Sequence changes in a nanobody against a CI repressor N-terminal domain

The target is the bacteriophage CI repressor N-terminal domain-containing protein from Arcobacteraceae, and the binder is a nanobody. Residues are numbered sequentially along each chain as shown.

Target sequence: MMINKFNEFISKFKFITHLNTDIDVARELKIDNSTFATMKRNDRIPYEQVINYCKDKCIDLNWIINIKNN

Starting nanobody, the first reference: QVQLVESGGGLVQAGGSLRLSCAVSGRTSSTLRLGWFRQAPGKEREFVAGIRVSDDDPYVADSAKGRFTISRDNAKNSVYLQMDSLKPEDTALYYCAAYDRRRLESTGKIETKLYWGQGTQVTVSS

Folding the sequences together gives this model.
């Protein structure tokens, strides 16, 4: 896949949560800033934290992290 | 249901300005979020700007900061994207988006829905 998975995830996440910065997103997901920055650089979505967040907020997980049909 | 209709796209010279409009109709809630995404050829759809309807609090992507402004006119049920200092790399199909989160009275279940408009093309020539 040519599309950056982290960039797509974070775009959608910022929109639905009204968060402006990567630092705010990391705090919302309870991930330390240096770890989150490394995940961004390596195109790695923090799946466990995102799944837990979406479950708690009743957000459609497939919309946020769907990597097969999109 | 929510319906979104974009307008205002077109061809503009680099350094120019353009204002996109999105007419919002249908049933909405006070927790509605409205925004703009864009998709250039061969790239993912990326977030540009959003606004929370409850308090009109705007937020913009880093690529748009200082150049794009999102606003809303409650009386006209419309959301706008003012784009200034346009660059060729801003060329894309721009989508209006709506995210609605509400509790269904009949079941008590929380429901989330994401809506997209059809898109409006913005082309910035050098």

Every structure and every effect on binding described here was computed, not measured in a laboratory.

Variant 1. The first mutation placed phenylalanine in place of Ile110, in the nanobody's CDR3. In the reference, Ile110 rested against the target's Cys58, a loop residue. The variant ranked level with the reference, which therefore stayed unchanged. Phe110 kept only a marginal contact with Cys58. Both side chains are apolar, so the swap changed size and shape more than character, and the added aromatic ring seems to have found no extra partner there.

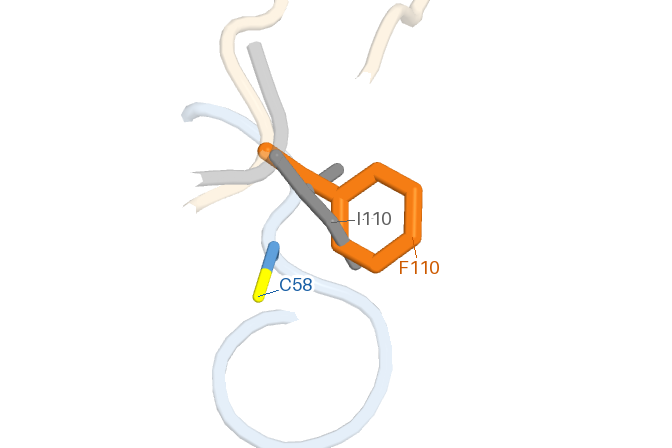
Close-up of phenylalanine (orange) in place of Ile110 (gray) on the nanobody, with the target's Cys58 in blue. Dashes in these pictures mark polar contacts in a single prediction; the text goes by what most predictions agree on, which may be fewer bonds.

Variant 2. Two CDR3 mutations were combined: tyrosine in place of Leu104 and tyrosine in place of Glu111. Neither original residue had a steady contact with the target. The pair was superior to the reference by the score and became the new reference. Neither new tyrosine had a steady target contact in this model either. Changes appeared at neighboring positions instead: the nanobody's Tyr99 now lay against the target's Trp63, and the side chain of Thr112 hydrogen-bonded to the backbone of Asp60. These contacts may have contributed, but they do not show how the tyrosines helped, or which of the two mattered.

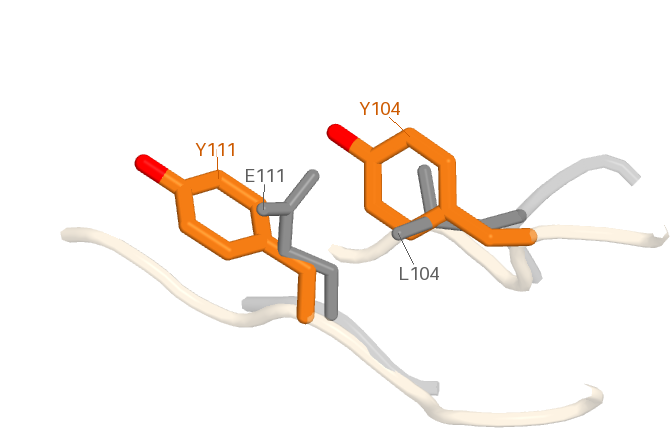
Close-up of tyrosines in place of Leu104 and Glu111 on the nanobody, with no target residue near enough to be drawn.

Variant 3. This mutation put lysine in place of Arg33, in CDR1. Arg33 lay against the target's Phe15 and Ile16, neighbors on a helix. The variant was predicted to bind about as well as the reference, so it was not carried forward. Lys33 kept both contacts, added one with His18, and hydrogen-bonded through its side chain to the backbone of Ile16. Elsewhere, the nanobody's Trp116 gained contact with Trp63 while Tyr99 lost it. Arginine and lysine are both long and positively charged, which probably explains why so little changed.

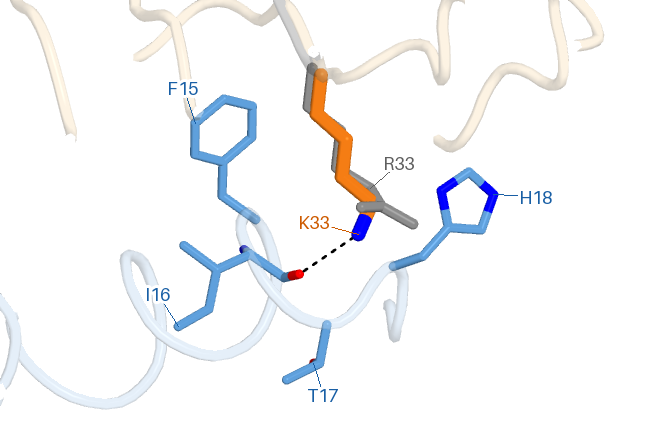
Close-up of lysine in place of Arg33 on the nanobody, with the target's Phe15, Ile16, Thr17 and His18.

Variant 4. Here leucine was introduced in place of Arg101, in CDR3. The arginine side chain had hydrogen-bonded to the backbone of the target's Lys57. The variant ranked lower, and the reference was kept. The model did not settle on a reliable placement, so no new contacts can be described. A leucine side chain cannot form hydrogen bonds, and losing that one is a plausible cause of the drop.

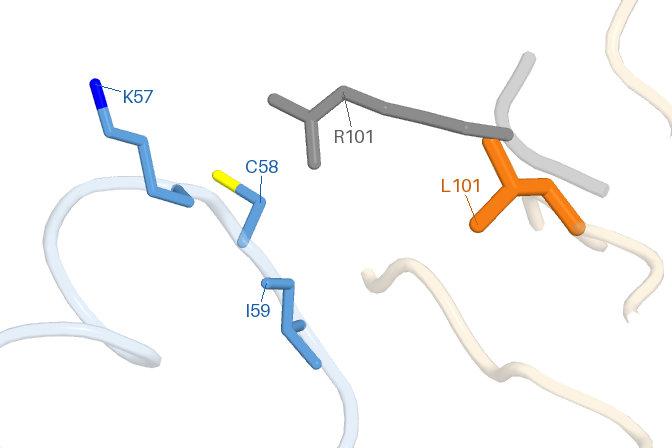
Close-up of leucine in place of Arg101 on the nanobody, with the target's Lys57, Cys58 and Ile59.

Variant 5. Tyrosine was tried in place of Pro58, in CDR2. Pro58 had only a glancing contact with His18, a loop residue of the target. The mutation was predicted to weaken binding, and the reference stood. The position of Tyr58 against the target could not be predicted with confidence. Tyrosine is much larger than proline, so crowding near His18 is one possible explanation, though no contact confirms it.

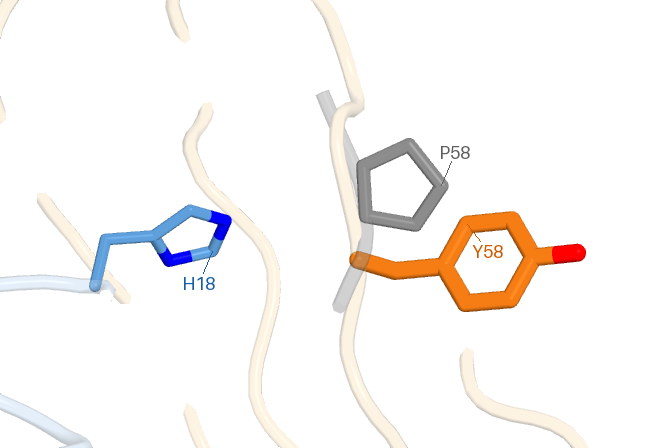
Close-up of tyrosine in place of Pro58 on the nanobody, with the target's His18.

Variant 6. The same position was tested again, with phenylalanine in place of Pro58. The starting point was unchanged: a proline that only grazed the target's His18. This variant was also inferior by the score and was set aside. Its predicted pose was again too uncertain to read. Phenylalanine lacks tyrosine's hydroxyl group, so that group alone cannot account for both results; the bulk of the aromatic ring, or the loss of proline itself, fits them better.

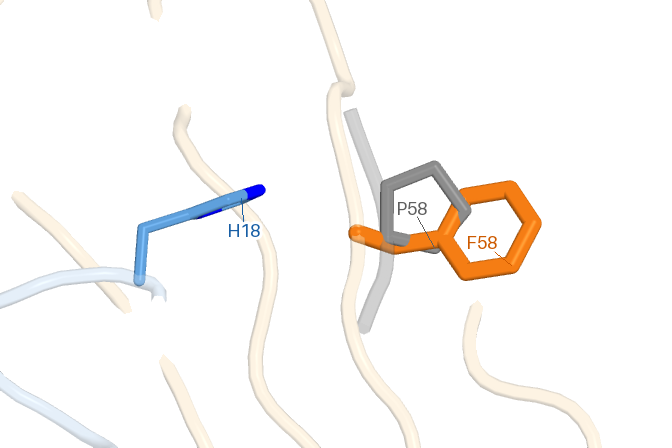
Close-up of phenylalanine in place of Pro58 on the nanobody, laid onto the reference's pose, with the target's His18.

Variant 7. Two CDR3 mutations came together: asparagine in place of Tyr99 and valine in place of Leu114. Tyr99 had contacted Phe15, Ile16 and Trp63 of the target, and Leu114 had contacted Phe15 and Trp63. The pair ranked below the reference, which was retained. No dependable pose emerged, so the fate of those contacts is unknown. Together the mutations reduced the apolar surface facing a largely apolar patch, which may have cost binding, but this variant cannot show whether one change or both were responsible.

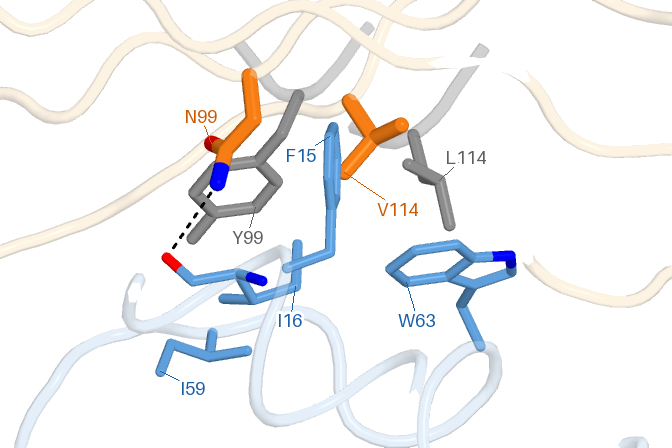
Close-up of asparagine in place of Tyr99 and valine in place of Leu114 on the nanobody, with the target's Phe15, Ile16, Ile59 and Trp63.

Variant 8. Arginine was placed where Asp57 had been, in CDR2. Asp57 both hydrogen-bonded to the target's His18 and lay against it. The mutation was predicted to weaken binding and was not kept. The model gave no trustworthy arrangement for Arg57. The change replaced a negative side chain with a longer, positive one, so the carboxylate that could partner His18 was gone, which is a likely reason for the loss.

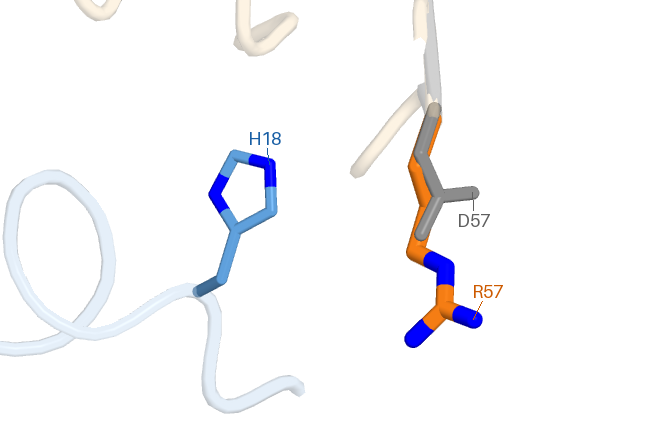
Close-up of arginine in place of Asp57 on the nanobody, with the target's His18.

Variant 9. This mutation put valine in place of Gly35, at the end of CDR1. Gly35 made only slight contact with the target's Phe15. The variant ranked far lower, and the reference remained in place. Its pose was not predicted reliably. Glycine has no side chain, whereas valine is branched and bulky, so the added volume may have disturbed the fit near Phe15 or the nanobody's own packing.

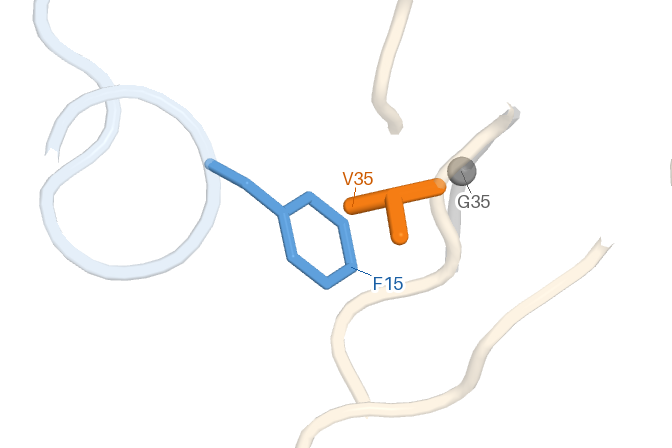
Close-up of valine in place of Gly35 on the nanobody, laid onto the reference's pose, with the target's Phe15.

Variant 10. Tyrosine was tested in place of Arg101, the CDR3 residue whose side chain hydrogen-bonded to the backbone of the target's Lys57. By the score the variant was inferior, and Arg101 stayed. Where Tyr101 would sit remained unclear. Unlike leucine, tyrosine can form hydrogen bonds, so that ability alone was evidently not enough. Both replacements lacked arginine's length and positive charge, which may be what the position used.

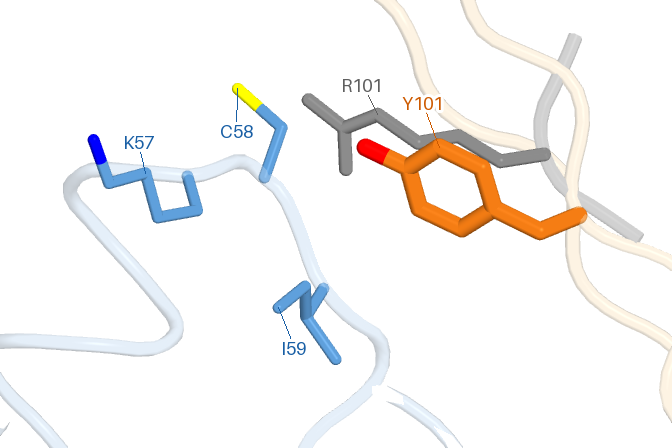
Close-up of tyrosine in place of Arg101 on the nanobody, with the target's Lys57, Cys58 and Ile59.

Variant 11. Tyrosine was introduced in place of Arg33, the CDR1 residue lying against the target's Phe15 and Ile16. The variant was far superior by the score and became the new reference. Tyr33 kept both contacts and added His18. Around it, the backbones of Asp57 and Val60 gained hydrogen bonds to His18 and Asn20, and Leu114 reached Ile16, while Tyr99 lost Trp63. An uncharged aromatic ring probably suits this mostly apolar surface better than a charged chain, which would also fit the lack of change with lysine.

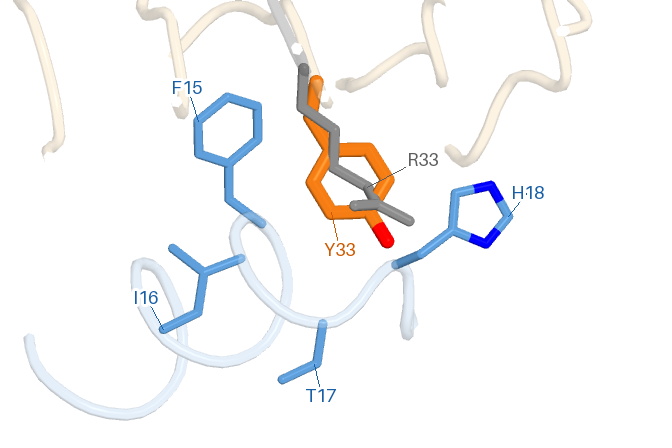
Close-up of tyrosine in place of Arg33 on the nanobody, with the target's Phe15, Ile16, Thr17 and His18.

Variant 12. Two mutations were paired: serine in place of Asp57, in CDR2, and glycine in place of Thr112, in CDR3. Asp57 hydrogen-bonded to the target's His18 through both its backbone and its side chain, and also lay against it. The side chain of Thr112 hydrogen-bonded to the backbone of Asp60. The pair was predicted to weaken binding greatly, so the reference was kept. Ser57 retained only the backbone hydrogen bond, Gly112 scarcely met Asp60, and Ile110 lost Cys58. Both mutations removed side-chain interactions, but their shares cannot be separated here.

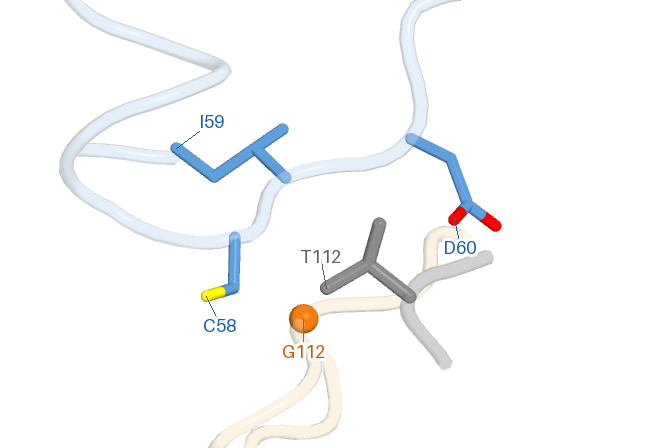
Close-up of glycine in place of Thr112 on the nanobody, one of the variant's two mutations, with the target's Cys58, Ile59 and Asp60.

Variant 13. Tryptophan was placed at position 57 in place of Asp57, with its contact and hydrogen bonds to the target's His18. The variant ranked far below the reference and was dropped. Its pose was too uncertain to list new contacts. Tryptophan could offer His18 an aromatic surface, but not a carboxylate, and it is much larger; either difference could have contributed.

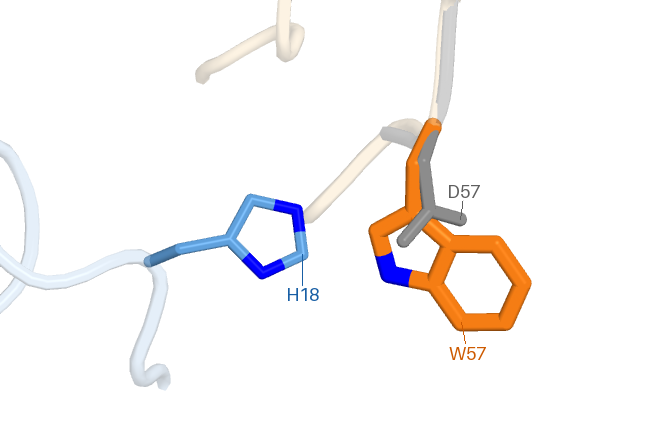
Close-up of tryptophan in place of Asp57 on the nanobody, laid onto the reference's pose, with the target's His18.

Variant 14. Histidine in place of Tyr59, in CDR2, was combined with serine in place of Leu114, in CDR3. The side chain of Tyr59 hydrogen-bonded to the backbone of the target's Phe15, and the residue also contacted Phe15, His18 and Asn20. Leu114 lay against Phe15 and Ile16. The pair was far inferior by the score, and both original residues stayed. No pose could be trusted. The mutations replaced a large aromatic and an apolar side chain with smaller, more polar ones, a poor exchange beside Phe15, but neither can be blamed individually.

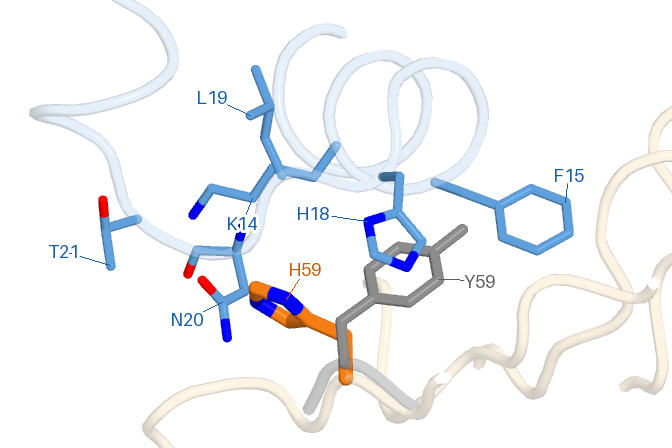
Close-up of histidine in place of Tyr59 on the nanobody, one of the variant's two mutations, laid onto the reference's pose, with the target's Lys14, Phe15, His18, Leu19, Asn20 and Thr21.

Variant 15. Tyrosine was put in place of Ile110, the CDR3 residue resting against the target's Cys58. The variant was predicted to bind much more weakly, and the reference did not change. Tyr110 met Cys58 only marginally. Arg101 also lost its hydrogen bond to the backbone of Lys57, and Leu114 lost Ile16. Phenylalanine had been tolerated here in an earlier reference, so ring size alone is a weak explanation; the more polar hydroxyl group may have disturbed the loop.

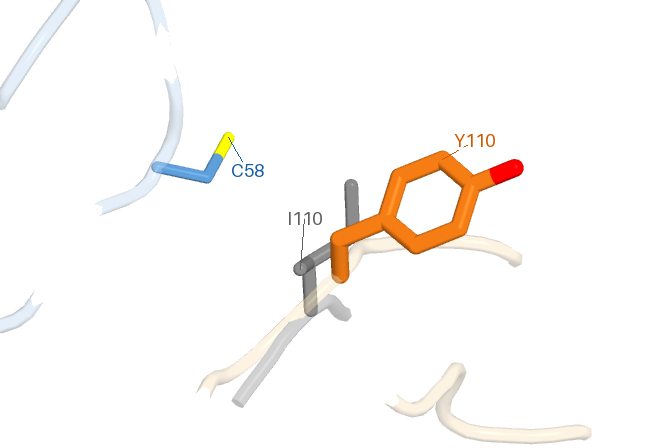
Close-up of tyrosine in place of Ile110 on the nanobody, with the target's Cys58.

Variant 16. Glycine in place of Thr112 was tested alone. The side chain of Thr112 still hydrogen-bonded to the backbone of the target's Asp60. The variant ranked lower than the reference and was not adopted. Gly112 kept only a faint contact with Asp60. Glycine has no side chain to form that hydrogen bond, which probably explains the loss. It also suggests that this mutation contributed to the poor result of variant 12.

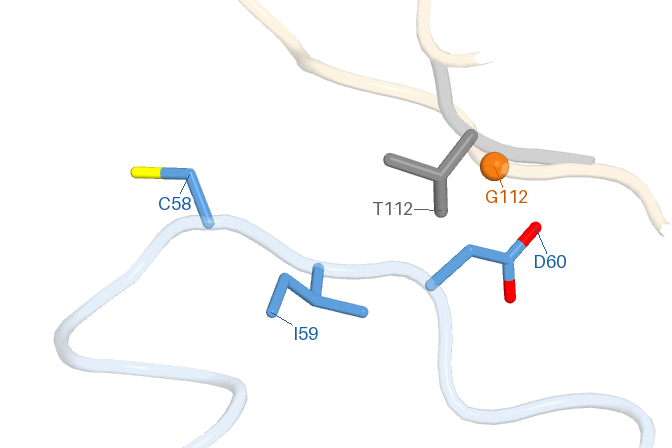
Close-up of glycine in place of Thr112 on the nanobody, with the target's Cys58, Ile59 and Asp60.

Variant 17. The other half of that pair, serine in place of Asp57, was now tested alone against the same His18 contacts. It was far inferior by the score, and Asp57 remained. This time the model offered no reliable pose. Serine is small and polar but uncharged. Since arginine, tryptophan and serine all fell short, the feature they all lacked, a negatively charged carboxylate, is the simplest candidate for what His18 favored.

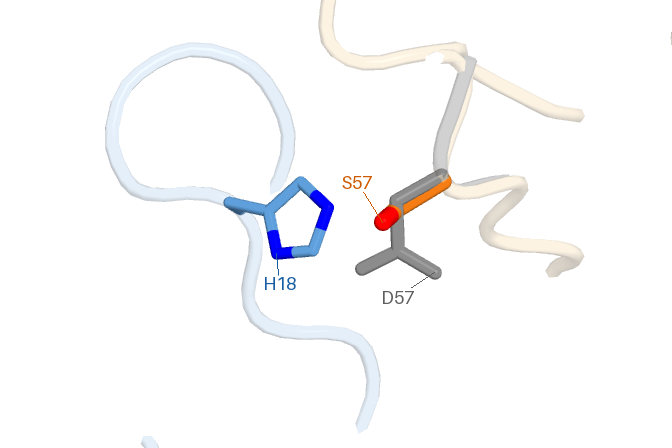
Close-up of serine in place of Asp57 on the nanobody, laid onto the reference's pose, with the target's His18.

Variant 18. Serine was introduced in place of Gly50, at the start of CDR2. Gly50 had only a slight contact with the target's Phe15. The mutation was predicted to weaken binding greatly, and the reference was retained. The placement of Ser50 was unreliable. Serine is small, yet it still adds a polar side chain where there was none, and the space near Phe15 may be too tight or too apolar for it.

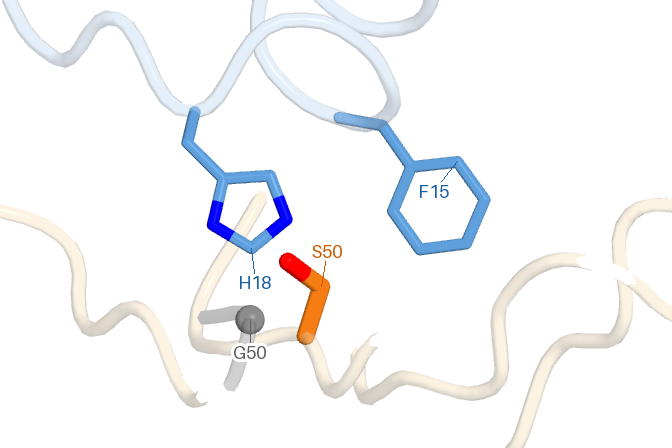
Close-up of serine in place of Gly50 on the nanobody, with the target's Phe15 and His18.

Variant 19. Asparagine in place of Tyr99 was tested alone, in the reference that carried Tyr33. Tyr99 lay against the target's Phe15 and Ile16. The variant was superior by the score and became the new reference. Asn99 kept only Ile16. Elsewhere, the nanobody's Arg45 gained contact with Glu8, a backbone hydrogen bond to it, and a side-chain hydrogen bond to the backbone of Ile67. Phe47 lost Lys14, Val60 lost its hydrogen bond to Asn20, and Arg101 lost its bond to Lys57. The gains around Arg45, whose charge is opposite to that of Glu8, may have outweighed these losses, though the contacts do not show why asparagine would bring them about.

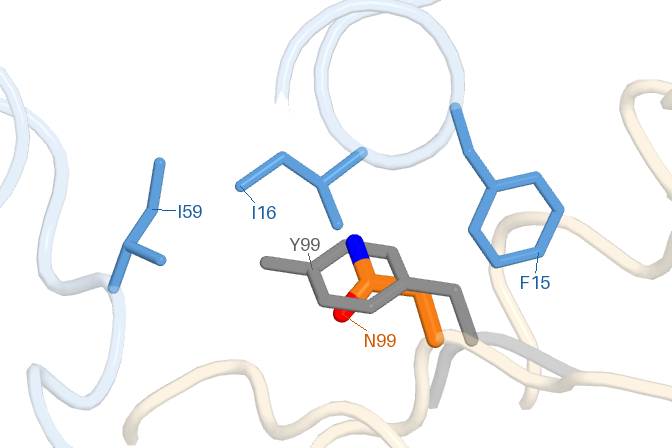
Close-up of asparagine in place of Tyr99 on the nanobody, with the target's Phe15, Ile16 and Ile59.

The best design overall was variant 19. It carried four mutations: tyrosines in place of Arg33, Leu104 and Glu111, and asparagine in place of Tyr99. It ranked far higher than the starting nanobody.

Final nanobody: QVQLVESGGGLVQAGGSLRLSCAVSGRTSSTLYLGWFRQAPGKEREFVAGIRVSDDDPYVADSAKGRFTISRDNAKNSVYLQMDSLKPEDTALYYCAANDRRRYESTGKIYTKLYWGQGTQVTVSS

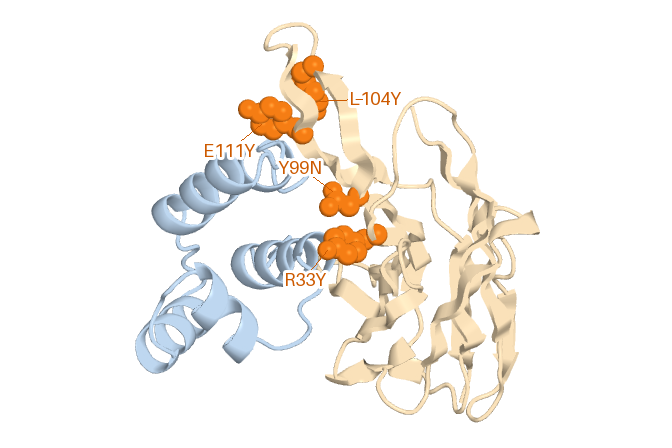
The whole final complex, with the target in pale blue, the nanobody in pale orange, and the side chains that differ from the start as orange spheres.

What the predictions favored on this target was, first, an aromatic and apolar surface against Phe15 and Ile16. In the final model, Tyr33, Phe37, Phe47, Tyr59 and Leu114 of the nanobody all contacted Phe15. Position 33 gave the clearest lesson: tyrosine was far better than arginine, while lysine was no improvement. Tyr59 and Leu114 look worth keeping, but they were changed only in pairs, so their individual value is unproven.

Beside His18, the predictions favored aspartate at position 57; arginine, tryptophan and serine were all worse. Nearby, Gly35, Gly50 and Pro58 were best left alone, since every larger side chain tried there lowered the ranking.

Along the target's loop from Cys58 to Asp60, threonine was preferred to glycine at position 112. The final model also placed Tyr104 in a hydrogen bond with Asp60 and Tyr111 against Cys58 and Ile59, although these tyrosines were tested only together. At position 110, isoleucine was a safe choice, phenylalanine was neutral in the starting design, and tyrosine was harmful later.

Two positions call for caution. Arg101 outranked leucine and tyrosine, yet its hydrogen bond to Lys57 was absent from the best design, so its role is uncertain. Asn99 helped once Tyr33 was present, but had been part of a losing pair before that, so its benefit may depend on its surroundings. At the edge of the interface, Arg45 formed a salt bridge with Glu8 in the final model, which suggests that a positive charge suits that spot, even with the target's Lys12 close by.